Side-chain swaps in a minibinder against a bacterial plasmid stabilization protein

The binder covers a surface of helices and neighbouring strands on its target, a bacterial plasmid stabilization system protein. This surface mixes hydrophobic side chains with several arginines.

Target sequence: MPRLIWTPEALRDVQRCYRFLALRNPAAASRAVRAIREEMQVVAAHPGAGRPVETMDPAFREWLIGFGDSGYVALYRLDGDVAVVLAVRHQKEAGYS

Starting binder, 78 residues: SKYRGASDWQDLSDGEFLLWILALGVRNGVDERGFRELVNALSPEAVAKVLRALRIIDEELFYEVVEEVKRVRRRARQ

Here is the predicted structure of the unmutated complex.
Amino acid sequence: MPRLIWTPEALRDVQRCYRFLALRNPAAASRAVRAIREEMQVVAAHPGAGRPVETMDPAFREWLIGFGDSGYVALYRLDGDVAVVLAVRHQKEAGYS
Amino acid sequence: SKYRGASDWQDLSDGEFLLWILALGVRNGVDERGFRELVNALSPEAVAKVLRALRIIDEELFYEVVEEVKRVRRRARQ
Repeated sequence: MPRLIWTPEALRDVQRCYRFLALRNPAAASRAVRAIREEMQVVAAHPGAGRPVETMDPAFREWLIGFGDSGYVALYRLDGDVAVVLAVRHQKEAGYS
Repeated sequence: SKYRGASDWQDLSDGEFLLWILALGVRNGVDERGFRELVNALSPEAVAKVLRALRIIDEELFYEVVEEVKRVRRRARQ
């Protein structure tokens, strides 16, 4: 089964997303983290399913994660059977850090 | 492989994963209540599992988080 690996940078991105939402609604922030984790399990099972990123090497993919009225975007890279999560952002954020 | 420091999150429960994310913010005091509540809600074995995963990615932070877990547990007995 394909593996999913979280980089330290991607984990800190998830923590940043949690922190931003937790300031106003800690319960929603917990649900957001769960949603991110659950959706990345889909990527682990189907690593080619994400959309290509036009400005990047074809191995890079984005996965859209719905949450409430908006959501998150995970940037990951394919490396053989492994999907490596590189960054996570809120859909309304500009670019990746 | 070339992905040193990455951890296998697939073995963590939803609560364990969340604790792992909250632990990354312990140094900066982020969501101390949520961290405390999870430490008290999870079994000692589950917390230890999270601490092992944290140690792989940031050993210095690991020691800081261990001290915070001890502090939370002492507070729970008072």

Every structure and every effect on binding described here comes from computation, not experiment. Each mutant carries swaps in the binder and is compared with the baseline, the best design so far.

1. Problem: Is valine in place of Ser7 an upgrade for binding? Solution: Yes, it is a predicted upgrade. Serine makes no steady target contact from this loop, whereas valine forms a backbone hydrogen bond with the backbone of target Trp6. Its preference for extended conformations may encourage the pairing. This mutant becomes the baseline.

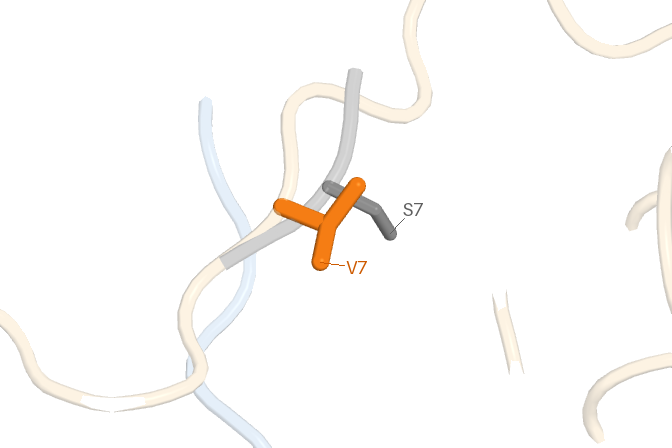
Valine in place of Ser7, with the old side chain gray and the new orange; target residues, blue in other close-ups, are too distant to appear. Throughout, dashed lines are the polar contacts of just the one model drawn; the description keeps to bonds found in a majority of the models.

2. Problem: Does the mutant with glutamate in place of Asn28 hold the target more tightly? Solution: Seemingly not; its modelled grip stays similar. Asparagine, in the binder's first helix, only grazes target Arg19. Glutamate forms a salt bridge there, but the cost of shedding water may offset the attraction. The baseline stands.

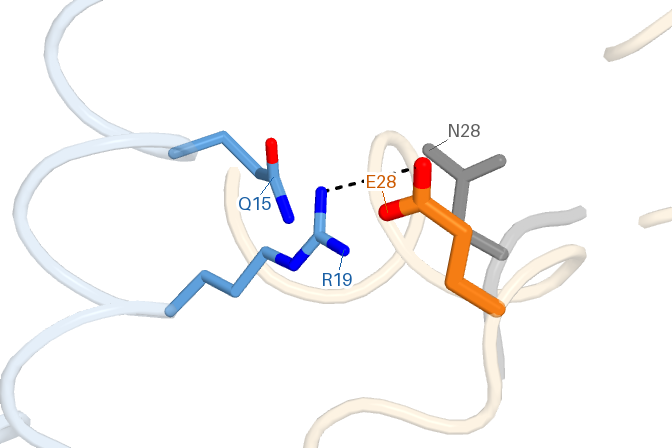
Glutamate in place of Asn28, beside target Gln15 and Arg19.

3. Problem: How does methionine in place of Leu18 affect recognition of the target? Solution: Predicted recognition looks essentially the same. Leucine, in the first helix, rests against target Tyr18, Ser30 and Val33. Methionine keeps the latter two contacts and seems an adequate hydrophobic substitute, but leucine stays.

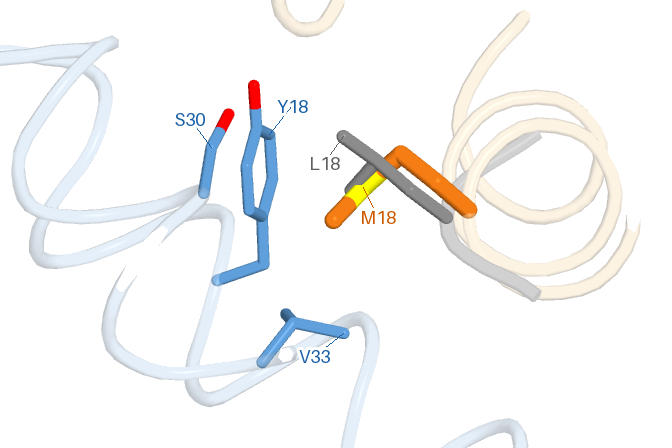
Methionine in place of Leu18, with target Tyr18, Ser30 and Val33.

4. Problem: Should I expect glutamine in place of Asp14, with tryptophan in place of Val30, to boost binding? Solution: No, expect little change. In the first helix, glutamine trades salt bridges to target Arg34 and Arg37 for packing and a hydrogen bond with Arg37, still touching Arg34. Tryptophan loses the loop valine's contacts with target Tyr18 and Arg19. Neither swap is kept.

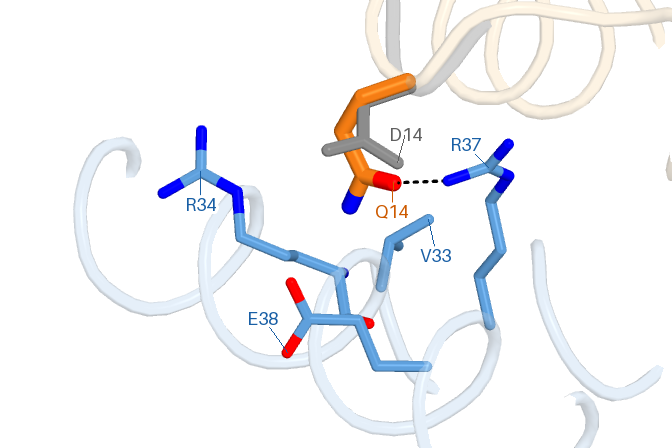
Glutamine in place of Asp14, near target Val33, Arg34, Arg37 and Glu38.

5. Problem: Is isoleucine in place of Val7, with valine in place of Leu18, an upgrade over the baseline? Solution: No, it is a large predicted downgrade, and both are dropped. The original residues pair with target Trp6 and touch target Tyr18, Ser30 and Val33, respectively. The mutant cannot be placed reliably on the target, so contacts cannot show which swap is responsible.

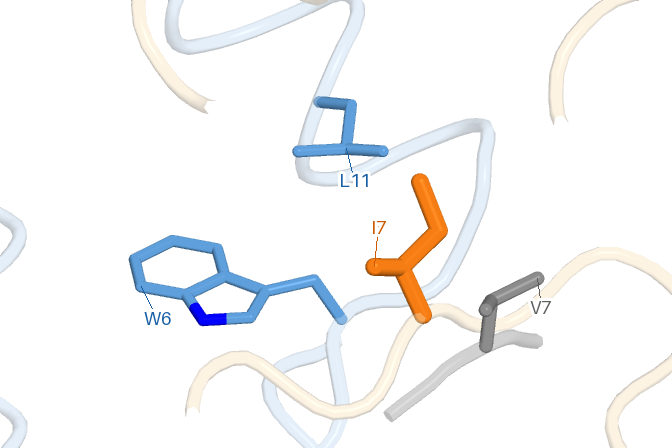
Isoleucine in place of Val7, with target Trp6 and Leu11.

6. Problem: Does leucine in place of Ala6 tighten the binder's hold? Solution: Seemingly not; the computed grip is similar. Both loop residues lean on target Ile5, so the extra bulk finds no new partner. Elsewhere, polar links to target Arg3 and Arg77 disappear. Alanine stays.

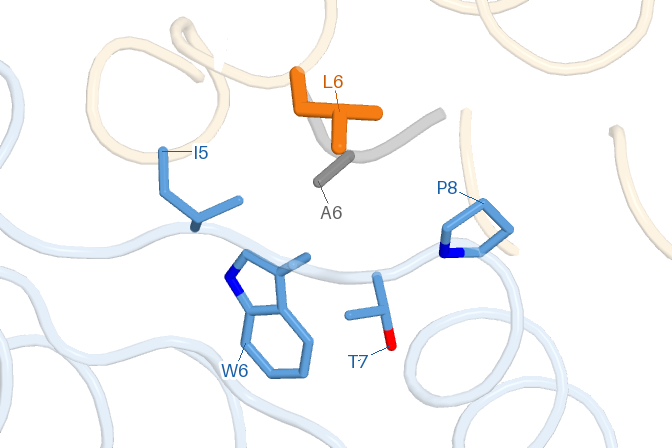
Leucine in place of Ala6, alongside target Ile5, Trp6, Thr7 and Pro8.

7. Problem: What do leucine in place of Trp9 and phenylalanine in place of Asp14 do to recognition? Solution: Predicted recognition improves greatly. Leucine preserves the loop's packing against target Trp6 and Leu11, and its backbone gains a hydrogen bond to target Arg37. Phenylalanine gives up aspartate's salt bridges and lies against target Val33 and Arg34. This mutant alone cannot divide the credit, and both swaps enter the baseline.

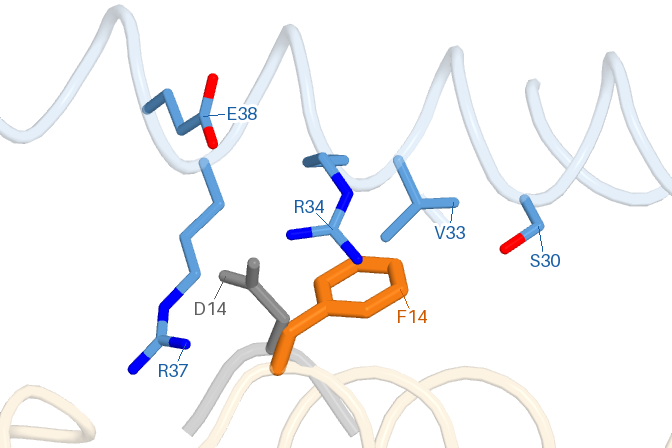
Phenylalanine in place of Asp14, near target Val33, Arg34 and Arg37.

8. Problem: Should I expect leucine in place of Arg4 to boost binding? Solution: No, expect no real change. Either loop residue merely brushes target Pro8, which probably leaves leucine little surface to bury. The baseline keeps arginine.

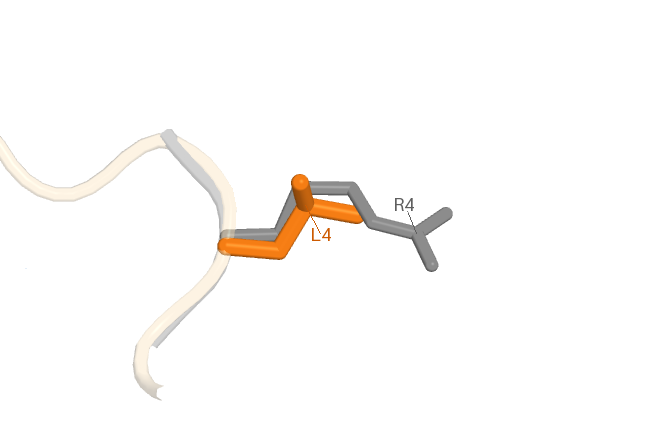
Leucine in place of Arg4, with no target residue near enough to draw.

9. Problem: Is aspartate in place of Phe14 an upgrade? Solution: No, it is a predicted sideways move. Salt bridges to target Arg34 and Arg37 replace packing against target Val33, though aspartate also sits near the like charge of target Glu38. Since undoing this swap costs little, Leu9 appears to account for most of the previous gain, perhaps by letting its loop settle against target Arg37. Phe14 stays.

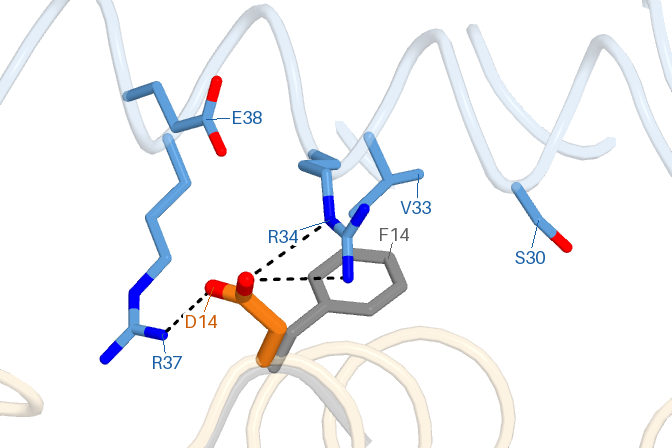
Aspartate in place of Phe14, near target Arg34, Arg37 and Glu38.

10. Problem: Does the mutant with valine in place of Leu18 hold on more tightly? Solution: Seemingly not; its modelled grip loosens sharply. Leucine reaches target Tyr18 and Val33, while valine scarcely meets Val33. Valine is shorter and less suited to a helix than leucine or methionine, and this swap could also explain mutant 5. Leucine is retained.

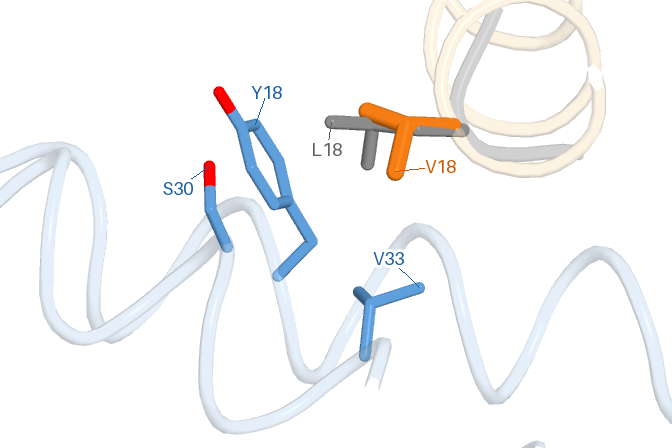
Valine in place of Leu18, with target Tyr18, Ser30 and Val33.

11. Problem: How does recognition respond to glutamate in place of Asn28 together with valine in place of Ile57? Solution: Computed recognition improves. Glutamate again turns a glancing contact with target Arg19 into a salt bridge. Position 57, in the binder's third helix, has no steady target contact before or after. Glutamate alone makes little difference on an earlier baseline, so the contacts do not fully explain this gain. Both swaps are carried forward.

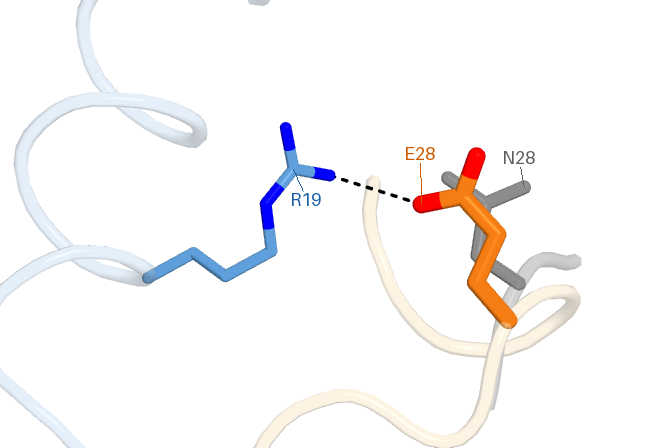
Glutamate in place of Asn28, beside target Arg19.

12. Problem: Should I expect a boost in binding from isoleucine in place of Ala6 and valine in place of Leu24? Solution: No, expect a steep decline. Position 6 still touches target Ile5, and position 24, in the first helix, still meets target Leu11, Arg12 and Gln15. Binder Phe17, however, loses contact with target Leu11. Branching near the backbone may disturb the fit, but neither swap is isolated. Both are discarded.

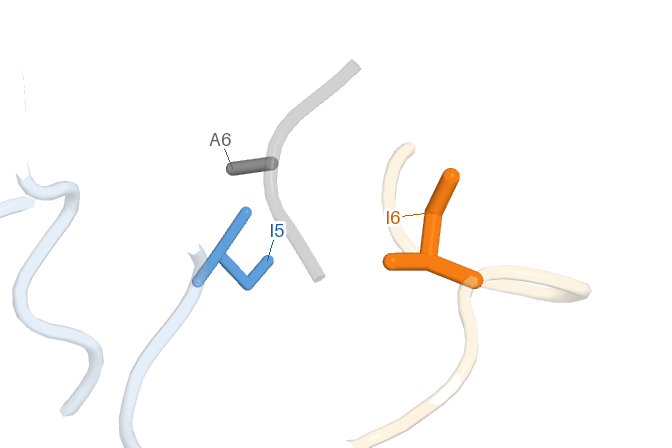
Isoleucine in place of Ala6, beside target Ile5, with the old binder overlaid on the new pose.

13. Problem: Is glutamate in place of Phe14, with alanine in place of Phe17, an upgrade? Solution: No, it is a severe predicted downgrade. From the first helix, Phe17 spans target Trp6, Leu11, Val33 and Arg37; alanine reaches only Arg37. Glutamate loses contact with target Val33 and lies near negatively charged target Glu38. Because position 14 tolerates aspartate, the missing Phe17 ring is the likelier cause. The baseline stands.

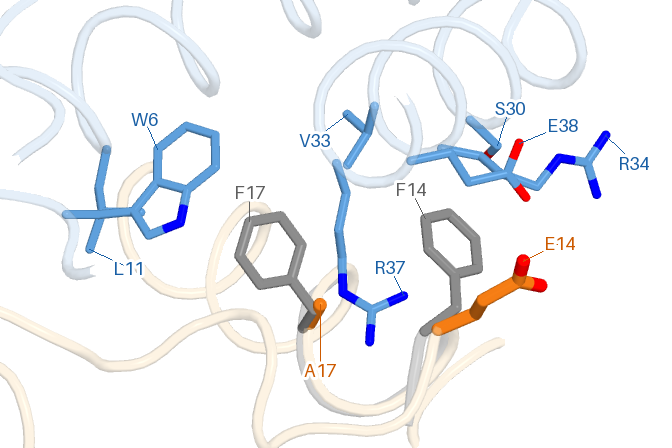
Glutamate in place of Phe14 and alanine in place of Phe17, with target Trp6, Leu11, Val33, Arg37 and Glu38.

14. Problem: Does proline in place of Arg4 give a tighter hold? Solution: Seemingly not; the predicted grip hardly changes. Proline, like arginine and leucine, only skims target Pro8, suggesting that this loop side chain contributes little. The swap is not kept.

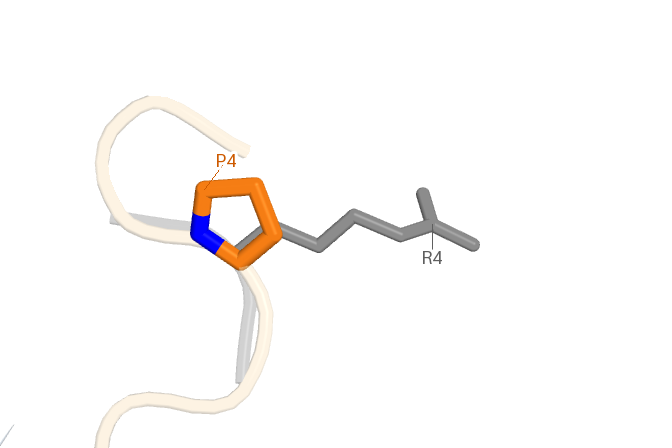
Proline in place of Arg4, with no target residue close enough to show.

15. Problem: What effect do serine in place of Gln10 and aspartate in place of Phe14 have on recognition? Solution: Modelled recognition is essentially unchanged. The loop glutamine has only faint contacts with target Pro2, Arg3, Leu4 and Arg37, and serine retains the last. Aspartate again exchanges packing against target Val33 for salt bridges, apparently an even trade. Neither swap is adopted.

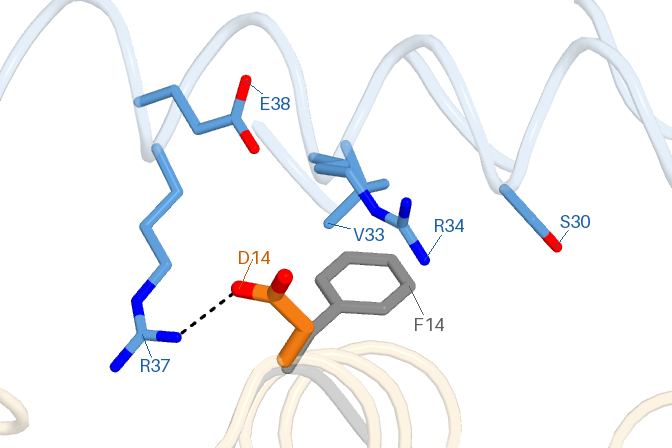
Aspartate in place of Phe14, with target Val33, Arg34, Arg37 and Glu38.

16. Problem: Should I expect isoleucine in place of Asp8 to boost binding? Solution: No, expect about the same. Aspartate lightly brushes target Arg3, Leu4 and Ile5, whereas isoleucine settles against Ile5. In the same loop, the backbones of binder Leu9 and Ser13 lose their hydrogen bonds to target Arg37, possibly cancelling any benefit. Aspartate stays.

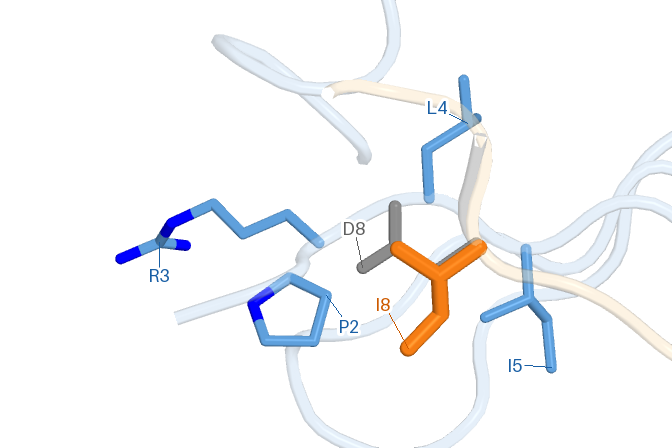
Isoleucine in place of Asp8, alongside target Pro2, Arg3, Leu4 and Ile5.

The best design overall is mutant 11, which carries Val7, Leu9, Phe14, Glu28 and Val57. Its interface is confidently modelled, and its predicted binding is far better than that of the starting binder.

Final sequence: SKYRGAVDLQDLSFGEFLLWILALGVREGVDERGFRELVNALSPEAVAKVLRALRIVDEELFYEVVEEVKRVRRRARQ

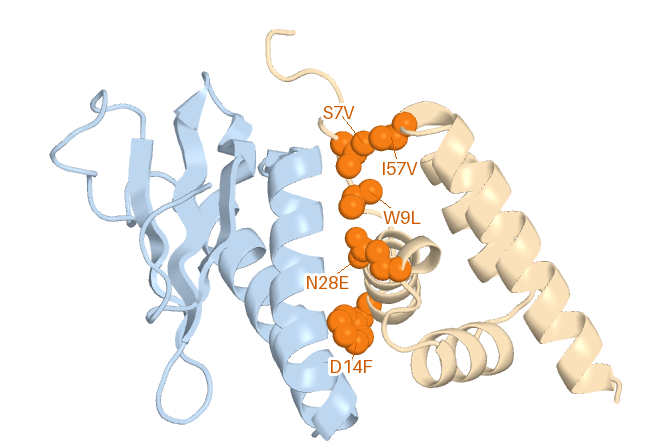
The final complex, with the target pale blue, the binder pale orange and the side chains that differ from the start as orange spheres.

The predictions favor a binder that lays a hydrophobic helix face across target Trp6, Leu11, Tyr18 and Val33. That face uses aromatic Phe17 and leucine or methionine at position 18, along with Leu24 and the unvaried Trp20, Ile21 and Leu22. In the preceding loop, they favor Val7 for backbone pairing with target Trp6, and leucine over tryptophan at position 9. Glu28, facing target Arg19, is favored in combination with Val57.

Binder position 14 accepts either aromatic packing or salt bridges, and the swaps at positions 4, 8 and 10 make little predicted difference. The clearest thing to avoid is valine at position 18. Paired swaps also caution against removing the Phe17 ring or combining isoleucine at position 6 with valine at position 24.